A two-helix minibinder against an HxlR-type helix-turn-helix protein

The starting design is a 66-residue minibinder whose two helices lie together across the target, an HTH hxlR-type domain-containing protein from Methanomicrobiales. Every structure and effect described here comes from computational prediction, and binding has not been measured.

Target sequence: MTKNTRKHPYHCPVEAAFDRIGGRWKASIIWIIGYGSIRYSKIKDTIPHITAHMLSLQLKSLEEDGLIIRTQYEEIPPRVEYCLTESGLALLPALSTLCDWAAIHYPDQIPAGYVKRNPGGEICSDVLQSCSSGANDQV

Starting binder sequence: SIALLERIIALFDERIEVLRERIEAAKAAGDPDNEHRIELLEDILEDAQIMQENVKRRLEAAKAAQ

Backbone model:
């Protein structure tokens, strides 16, 4: 599935999971790409206060952990987009459960209408082509 | 894999059902302090539906490639 750059044992499965998706940015990035294949610039525009440098580091880490795939379209000029691997897609229902939990217990800390600020419809139309051309692996 | 994508879709079916039930219960309670919570849950339901549709489209492509 992915190259393991970490060798020390985890205490439990939740520790292993958060080693890959923890921190300030990674879960939000996965969530945003969960709408479908998306350009680098669109990810950056959707997440407030993330710098280009930080986004690049997070995307690199997620790619190394096998959660996203970088896909280059054959357009003129070429464009680069990201989509979730099957492993990344499998995280989405769990992240949705965490969102539900947060909305129930901490509603005043989250602005309503956030879904309108996320990328929408066009992303879903491109997912199949991007992931098919870039995904030649088994989960 | 087709089996994995089908399982993810089924997990989203369950999520959507739970979210609908929670939204309905929160509205039925009639507590004005729930208005913002209800809006957030409706956003989360919309997210789940969009993401499930994305997975369904990926499944269709995988089946067509067979």
């Amino acid at each position: 599935m992915t190259k393991n750059t970490r060798k020390h044992p985890y205490h439990c499965p939740v520790e292993a999971a958060f080693d890959r998706i923890g921190g300030r940015w990674k879960a939000s990035i996965i969530w945003i790409i969960g709408y479908g294949s998306i350009r680098y610039s669109k990810i950056k525009d959707t997440i407030p206060h993330i710098t280009a440098h930080m986004l690049s580091l997070q995307l690199k880490s997620l790619e190394e952990d096998g959660l996203i795939i970088r896909t280059q379209y054959e357009e003129i000029p070429p464009r680069v987009e990201y989509c979730l691997t099957e492993s990344g897609l499998a995280l989405l229902p769990a992240l949705s459960t965490l969102c539900d939990w947060a909305a129930i217990h901490y509603p005043d800390q989250i602005p309503a209408g956030y879904v309108k600020r996320n990328p929408g419809g066009e992303i879903c139309s491109d997912v199949l082509q991007s992931c098919s051309s870039g995904a030649n692996d088994q989960v | 894999s087709i089996a994995l994508l089908e399982r993810i879709i089924a997990l989203f079916d369950e999520r959507i059902e739970v979210l609908r039930e929670r939204i309905e219960a929160a509205k039925a309670a009639g507590d004005p302090d729930n208005e913002h919570r209800i809006e957030l849950l409706e956003d989360i339901l919309e997210d789940a539906q969009i993401m499930q549709e994305n997975v369904k489209r990926r499944l269709e492509a995988a089946k067509a490639a067979q």

The binder's first helix follows the target helix running from Glu86 to Ile104. Binder Ile8 and Phe12 cover its nonpolar stretch, while Arg15 and Arg22 pair with target Asp100. The second helix returns alongside, setting binder Leu40 against target Ala103, Pro107 and Ile110, and binder Met51 against target Trp31, Gly34, Tyr35 and Leu92. Each variant carries one or more swaps in the binder and is compared with the parent, the best design up to that point.

With Arg22 to Lys, the binder is predicted to bind more tightly. Lysine keeps both the salt bridge to target Asp100 and the contact with target Ile104, so the contacts do not explain the gain. This variant becomes the parent.

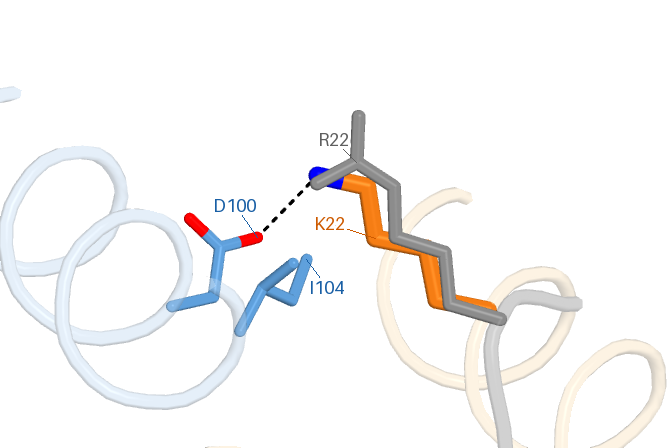
Arg22 to Lys beside target Asp100 and Ile104, with the old side chain gray, the new one orange and target residues blue. In every panel, a dashed line is a polar contact in that particular model; the text follows the consensus of the predictions, so the two can differ.

Leu40 to Ile, Ile44 to Phe and Asn54 to Val together make the modelled interface deteriorate sharply, and the parent stays. Ile40 keeps the same neighbours, but Phe44 exchanges target Asp100 and Tyr114 for Ala103, and Val54 only grazes target Tyr35. The ring at 44 may be too bulky, though its effect cannot be separated from the others.

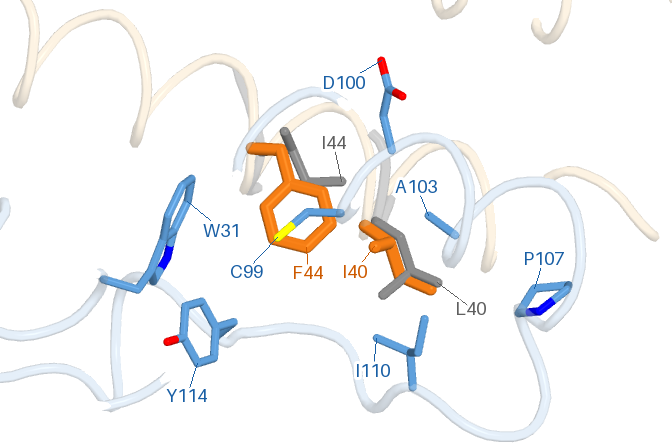
Ile44 to Phe and Leu40 to Ile, with target Cys99, Asp100, Ala103, Pro107, Ile110 and Tyr114.

Met51 to Phe is predicted to be very damaging and is dropped. The ring reaches the same target residues as methionine, but the binder moves, and its Phe12 leaves target Leu92 and Pro93. A flexible chain can presumably settle here in a way that a rigid ring cannot.

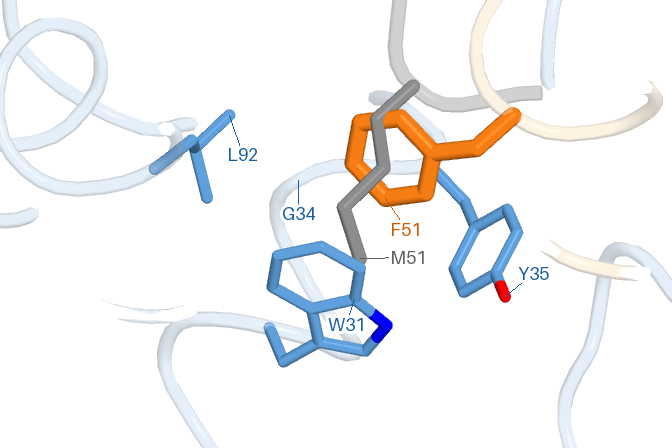
Met51 to Phe among target Trp31, Gly34, Tyr35 and Leu92.

The variant with Lys22 to Tyr is predicted to bind more weakly, so lysine stays. Tyrosine still lies against target Asp100 and Ile104 but cannot form the salt bridge, which suggests that the positive charge is useful here.

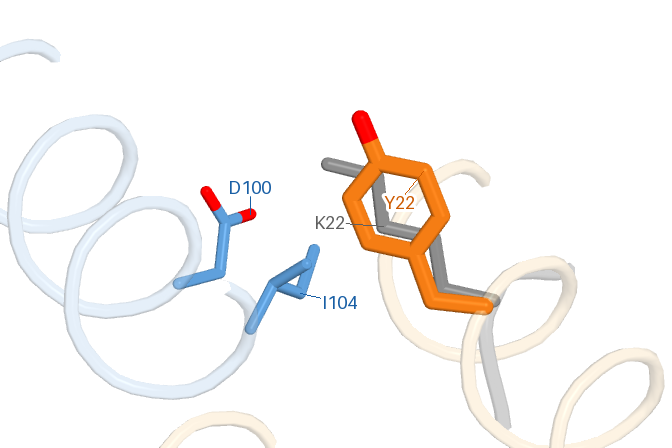
Lys22 to Tyr next to target Asp100 and Ile104.

Combining Arg37 to Ile, Asp43 to Thr and Ile44 to Thr is predicted to diminish binding, and none is kept. Positions 37 and 43 lose their hydrogen bonds to the target backbone at Ile104 and Gly113, respectively. The smaller, more polar Thr44 hardly reaches target Cys99 and Asp100. Any of these losses could contribute.

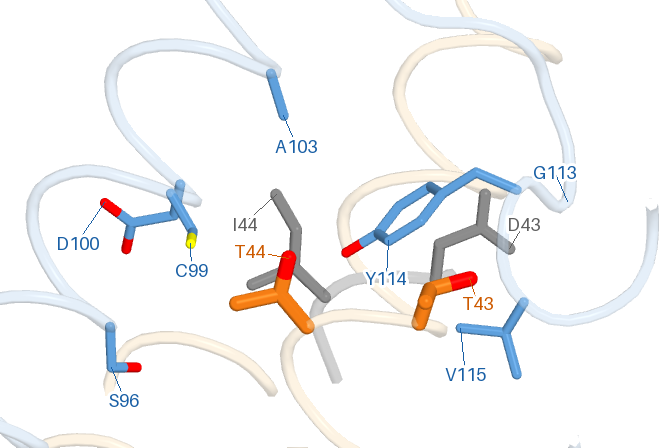
Ile44 to Thr and Asp43 to Thr, with target Cys99, Asp100, Gly113, Tyr114 and Val115.

When Leu19 is swapped to Asp, the modelled interface deteriorates, and the parent is retained. Leucine rests against target Asp100, whereas aspartate brings a second negative charge close to it. Repulsion is the likely cause, and nearby binder Arg15 also loses its hydrogen bond to the backbone of target Ser96.

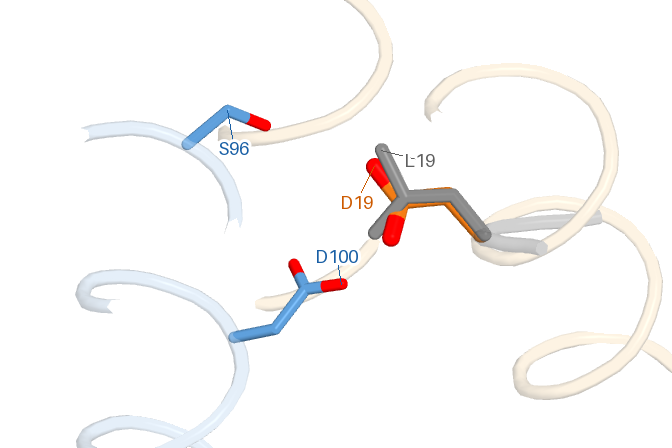
Leu19 to Asp near target Ser96 and Asp100.

Phe12 to Trp, Asp43 to Gln and Ala62 to Lys are jointly predicted to boost binding. The larger ring at 12 keeps target Leu92 and Pro93 and extends to Ser96. Gln43 preserves the hydrogen bond to the backbone of target Gly113, and Lys62 forms a salt bridge with target Glu86 where alanine had no lasting contact. Each is a plausible contributor, and all three pass into the new parent.

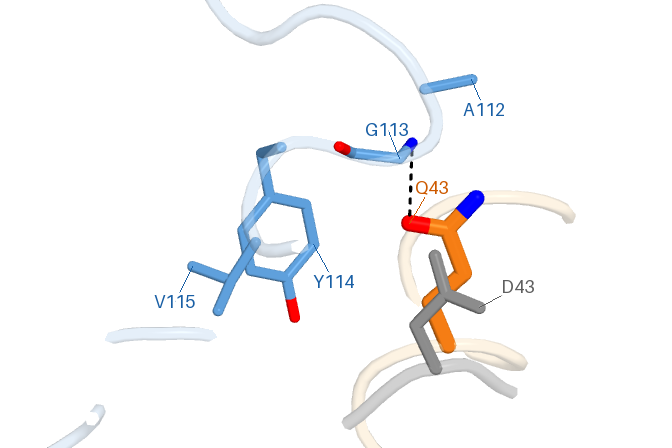
Asp43 to Gln alongside target Ala112, Gly113, Tyr114 and Val115.

On this parent, Met51 to Phe is predicted to bind far more weakly and is set aside. The ring holds target Tyr35 and Leu92 but loses Trp31 and Gly34. The binder is again displaced, and its Arg15 gives up the hydrogen bonds to target Ser96 and Thr97. A poor fit on one helix appears to unseat the other.

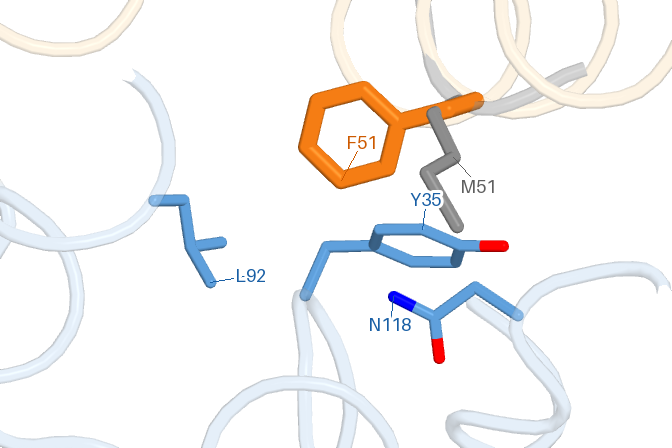
Met51 to Phe with target Tyr35 and Leu92, the old binder overlaid on the new pose.

Arg15 to His is predicted to diminish binding greatly, so arginine remains. Its long, charged side chain hydrogen bonds to target Ser96 and Thr97 and pairs with Asp100. Histidine, shorter and mostly neutral, keeps a bond to Ser96 but loses the rest of that polar network, which probably accounts for the drop.

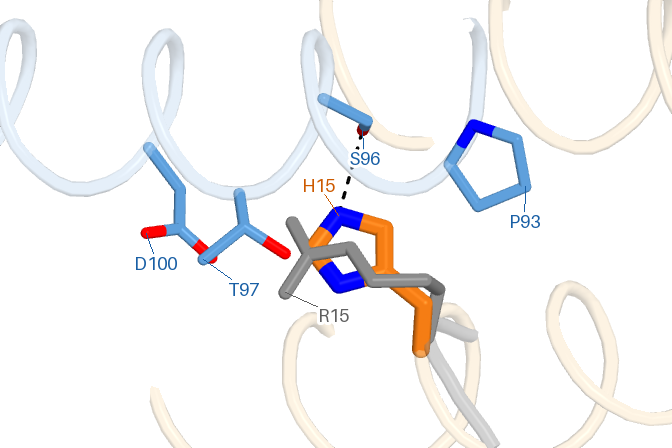
Arg15 to His with target Pro93, Ser96, Thr97 and Asp100.

Swapping Leu40 to Lys makes the modelled interface deteriorate badly, and the parent stands. Leucine nestles among target Ala103, Pro107, Ile110 and Tyr114, while lysine only skims the area. Binder His36, Glu39 and Gln43 also lose contacts with the target loop at Pro111 and Ala112. This nonpolar patch seems to offer nothing to compensate a charge.

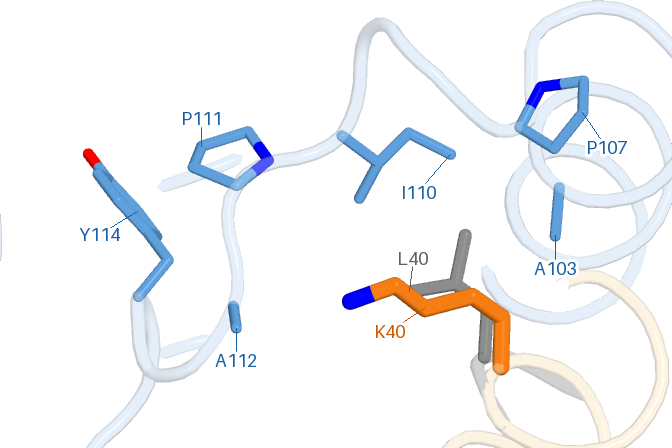
Leu40 to Lys by target Ala103, Pro107, Ile110, Pro111, Ala112 and Tyr114.

Arg15 to Pro is predicted to be severely damaging and is not kept. Proline makes none of arginine's polar interactions and scarcely meets target Pro93, Ser96 and Thr97. Lacking a backbone NH, it may also distort the middle of the binder's first helix.

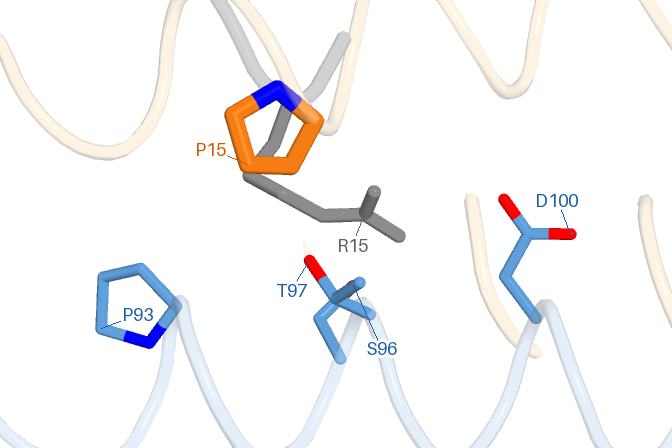
Arg15 to Pro facing target Pro93, Ser96, Thr97 and Asp100.

With Ile8 to Ser, Trp12 to Gln and Arg58 to Tyr, the variant is predicted to bind much more weakly and is discarded. No reliable placement on the target emerges, so the new contacts cannot be read. In the parent, Ile8 and Trp12 cover target Leu89, Ala90, Leu92 and Pro93, and Arg58 bonds to the backbone of target Leu84. Making both nonpolar residues polar could remove an anchor, although the three swaps are confounded.

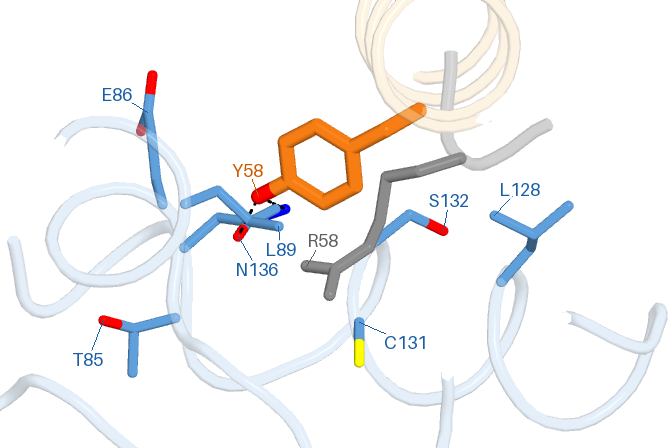
Arg58 to Tyr in an uncertain placement, with target residues including Glu86, Leu89 and Ser132.

The set Ala3 to Pro, Ala26 to Phe and Arg58 to Tyr is predicted to be advantageous, and it becomes the parent. Phe26 reaches target Ile104, adding nonpolar contact that alanine lacked. Tyr58 stays against target Leu89 but gives up the backbone bond to Leu84. Pro3 makes no persistent contact and sits in the first helical turn, where proline is easily accommodated. No swap can take sole credit, but the result suggests that the previous variant's trouble lay at positions 8 and 12.

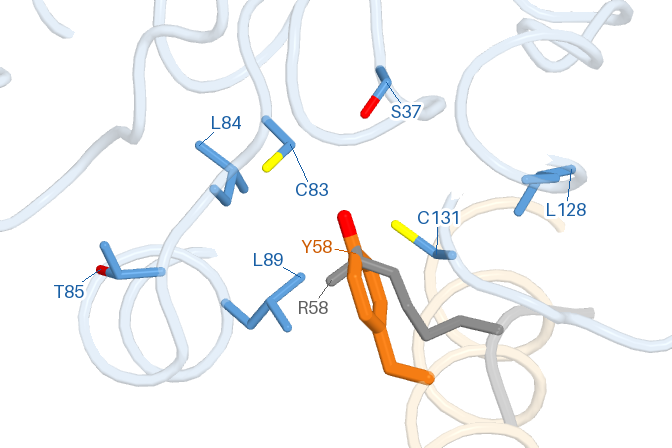
Arg58 to Tyr with target residues including Cys83, Leu84, Thr85 and Leu89.

The modelled interface deteriorates steeply with Trp12 to Ala, Ile44 to Val and Met51 to Val, so the parent is unchanged. All three shrink a nonpolar side chain. Ala12 loses tryptophan's hold on target Leu92, Pro93 and Ser96, Val51 no longer reaches target Gly34, and Val44 keeps its partners. Together they probably leave the interface underfilled.

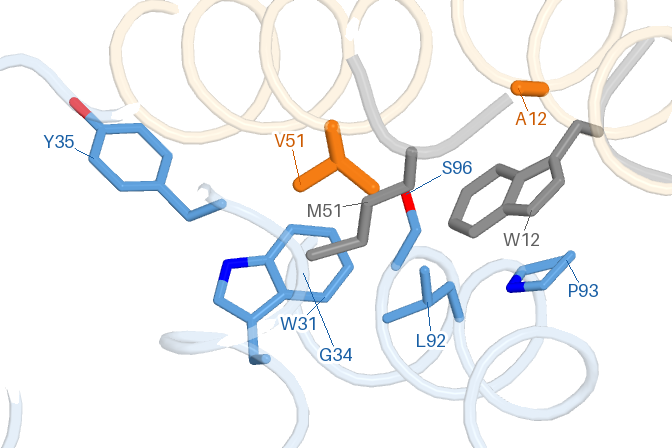
Met51 to Val and Trp12 to Ala, with target Trp31, Gly34, Tyr35, Leu92, Pro93 and Ser96.

A variant carrying Gln43 to Ala, Met51 to Leu and Asn54 to Leu is predicted to bind more weakly and goes no further. Leu51 keeps all of methionine's neighbours, while Ala43 and Leu54 cannot make the hydrogen bonds to the target backbone at Gly113 and Gly34. Those losses may explain the result, but a subtler misfit of Leu51 is not excluded.

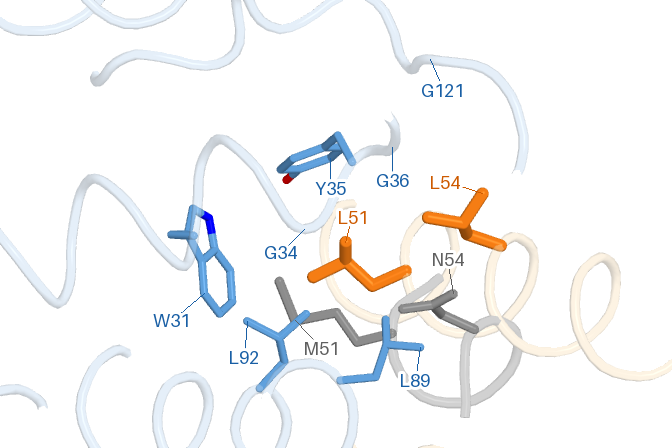
Met51 to Leu and Asn54 to Leu around target Trp31, Gly34, Tyr35 and Leu92.

Leu41 to Met, Met51 to Ile and Lys62 to Tyr are together predicted to diminish binding markedly, and none is adopted. Met41 loses contact with target Asp100, and the branched Ile51 loses target Gly34 and Leu92. Tyr62 trades the salt bridge with target Glu86 for contact with Leu128 and Cys131. The blame cannot be apportioned among them.

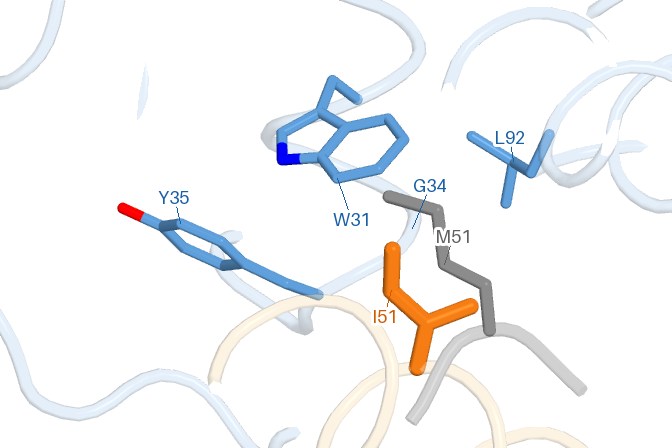
Met51 to Ile with target Trp31, Gly34, Tyr35 and Leu92.

Ile8 to Val is predicted to be tolerated, with essentially no change. Valine still covers target Leu89 and Ala90, so isoleucine's extra carbon seems to matter little. The parent keeps Ile8.

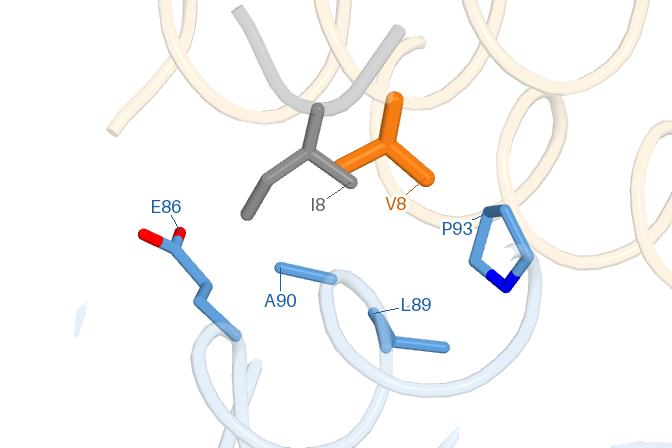
Ile8 to Val near target Glu86, Leu89, Ala90 and Pro93.

Arg15 to His, His36 to Glu and Gln43 to Glu are predicted to be highly damaging in combination, and the parent is kept. His15 merely rests against target Thr97. Glu36 loses the hydrogen bonds to the target backbone at Pro107 and Ile110 and lies near acidic Asp108, while Glu43 loses the bond to target Gly113. A charged glutamate cannot donate to backbone carbonyls, which may contribute, but His15 alone was already very costly in an earlier parent.

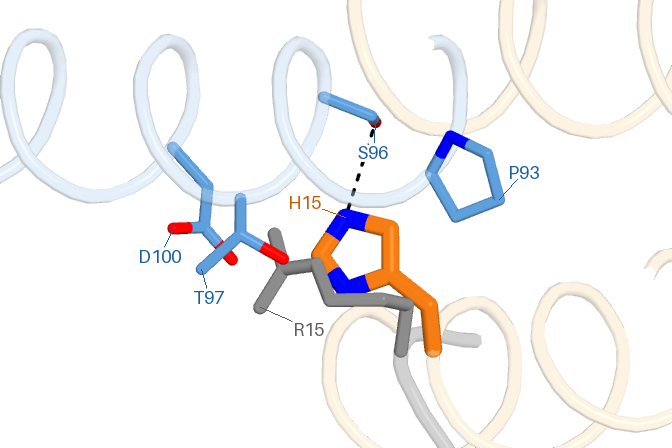
Arg15 to His beside target Pro93, Ser96, Thr97 and Asp100.

The best design overall carries Pro3, Trp12, Lys22, Phe26, Gln43, Tyr58 and Lys62. It is predicted to bind much more tightly than the starting design, and its interface is modelled with confidence.

Final binder sequence: SIPLLERIIALWDERIEVLREKIEAFKAAGDPDNEHRIELLEQILEDAQIMQENVKRYLEAKKAAQ

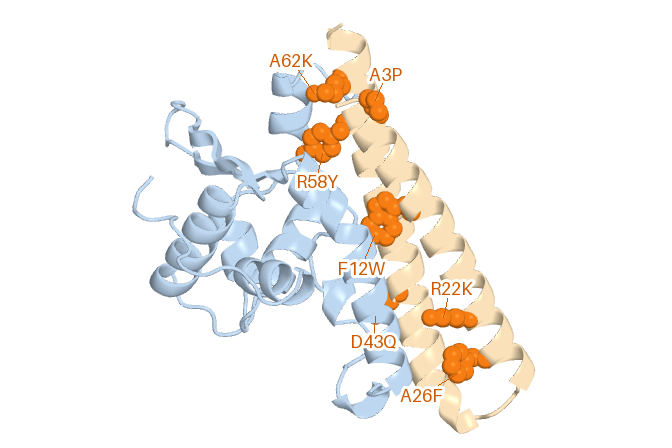
The final complex, with the target pale blue, the binder pale orange and side chains that differ from the start as orange spheres.

The predictions favor a binder that combines fitted nonpolar side chains with positive charge near target Asp100. The clearest preferences, each tested by single swaps, are arginine at binder position 15 for target Ser96, Thr97 and Asp100, leucine at 40 for the patch around target Pro107, and methionine at 51 between target Trp31, Tyr35 and Leu92. Lysine is preferred at 22, and either isoleucine or valine serves at 8.

With less certainty, because the swaps came in groups, they favor a large aromatic at 12, isoleucine at 44, phenylalanine at 26 against target Ile104, lysine at 62 opposite target Glu86, and side chains at 36, 37, 43 and 54 that can hydrogen bond to the target backbone. They argue against an acid at 19, a charge at 40, histidine or proline at 15, phenylalanine at 51, and shrinking several of the central nonpolar residues at once.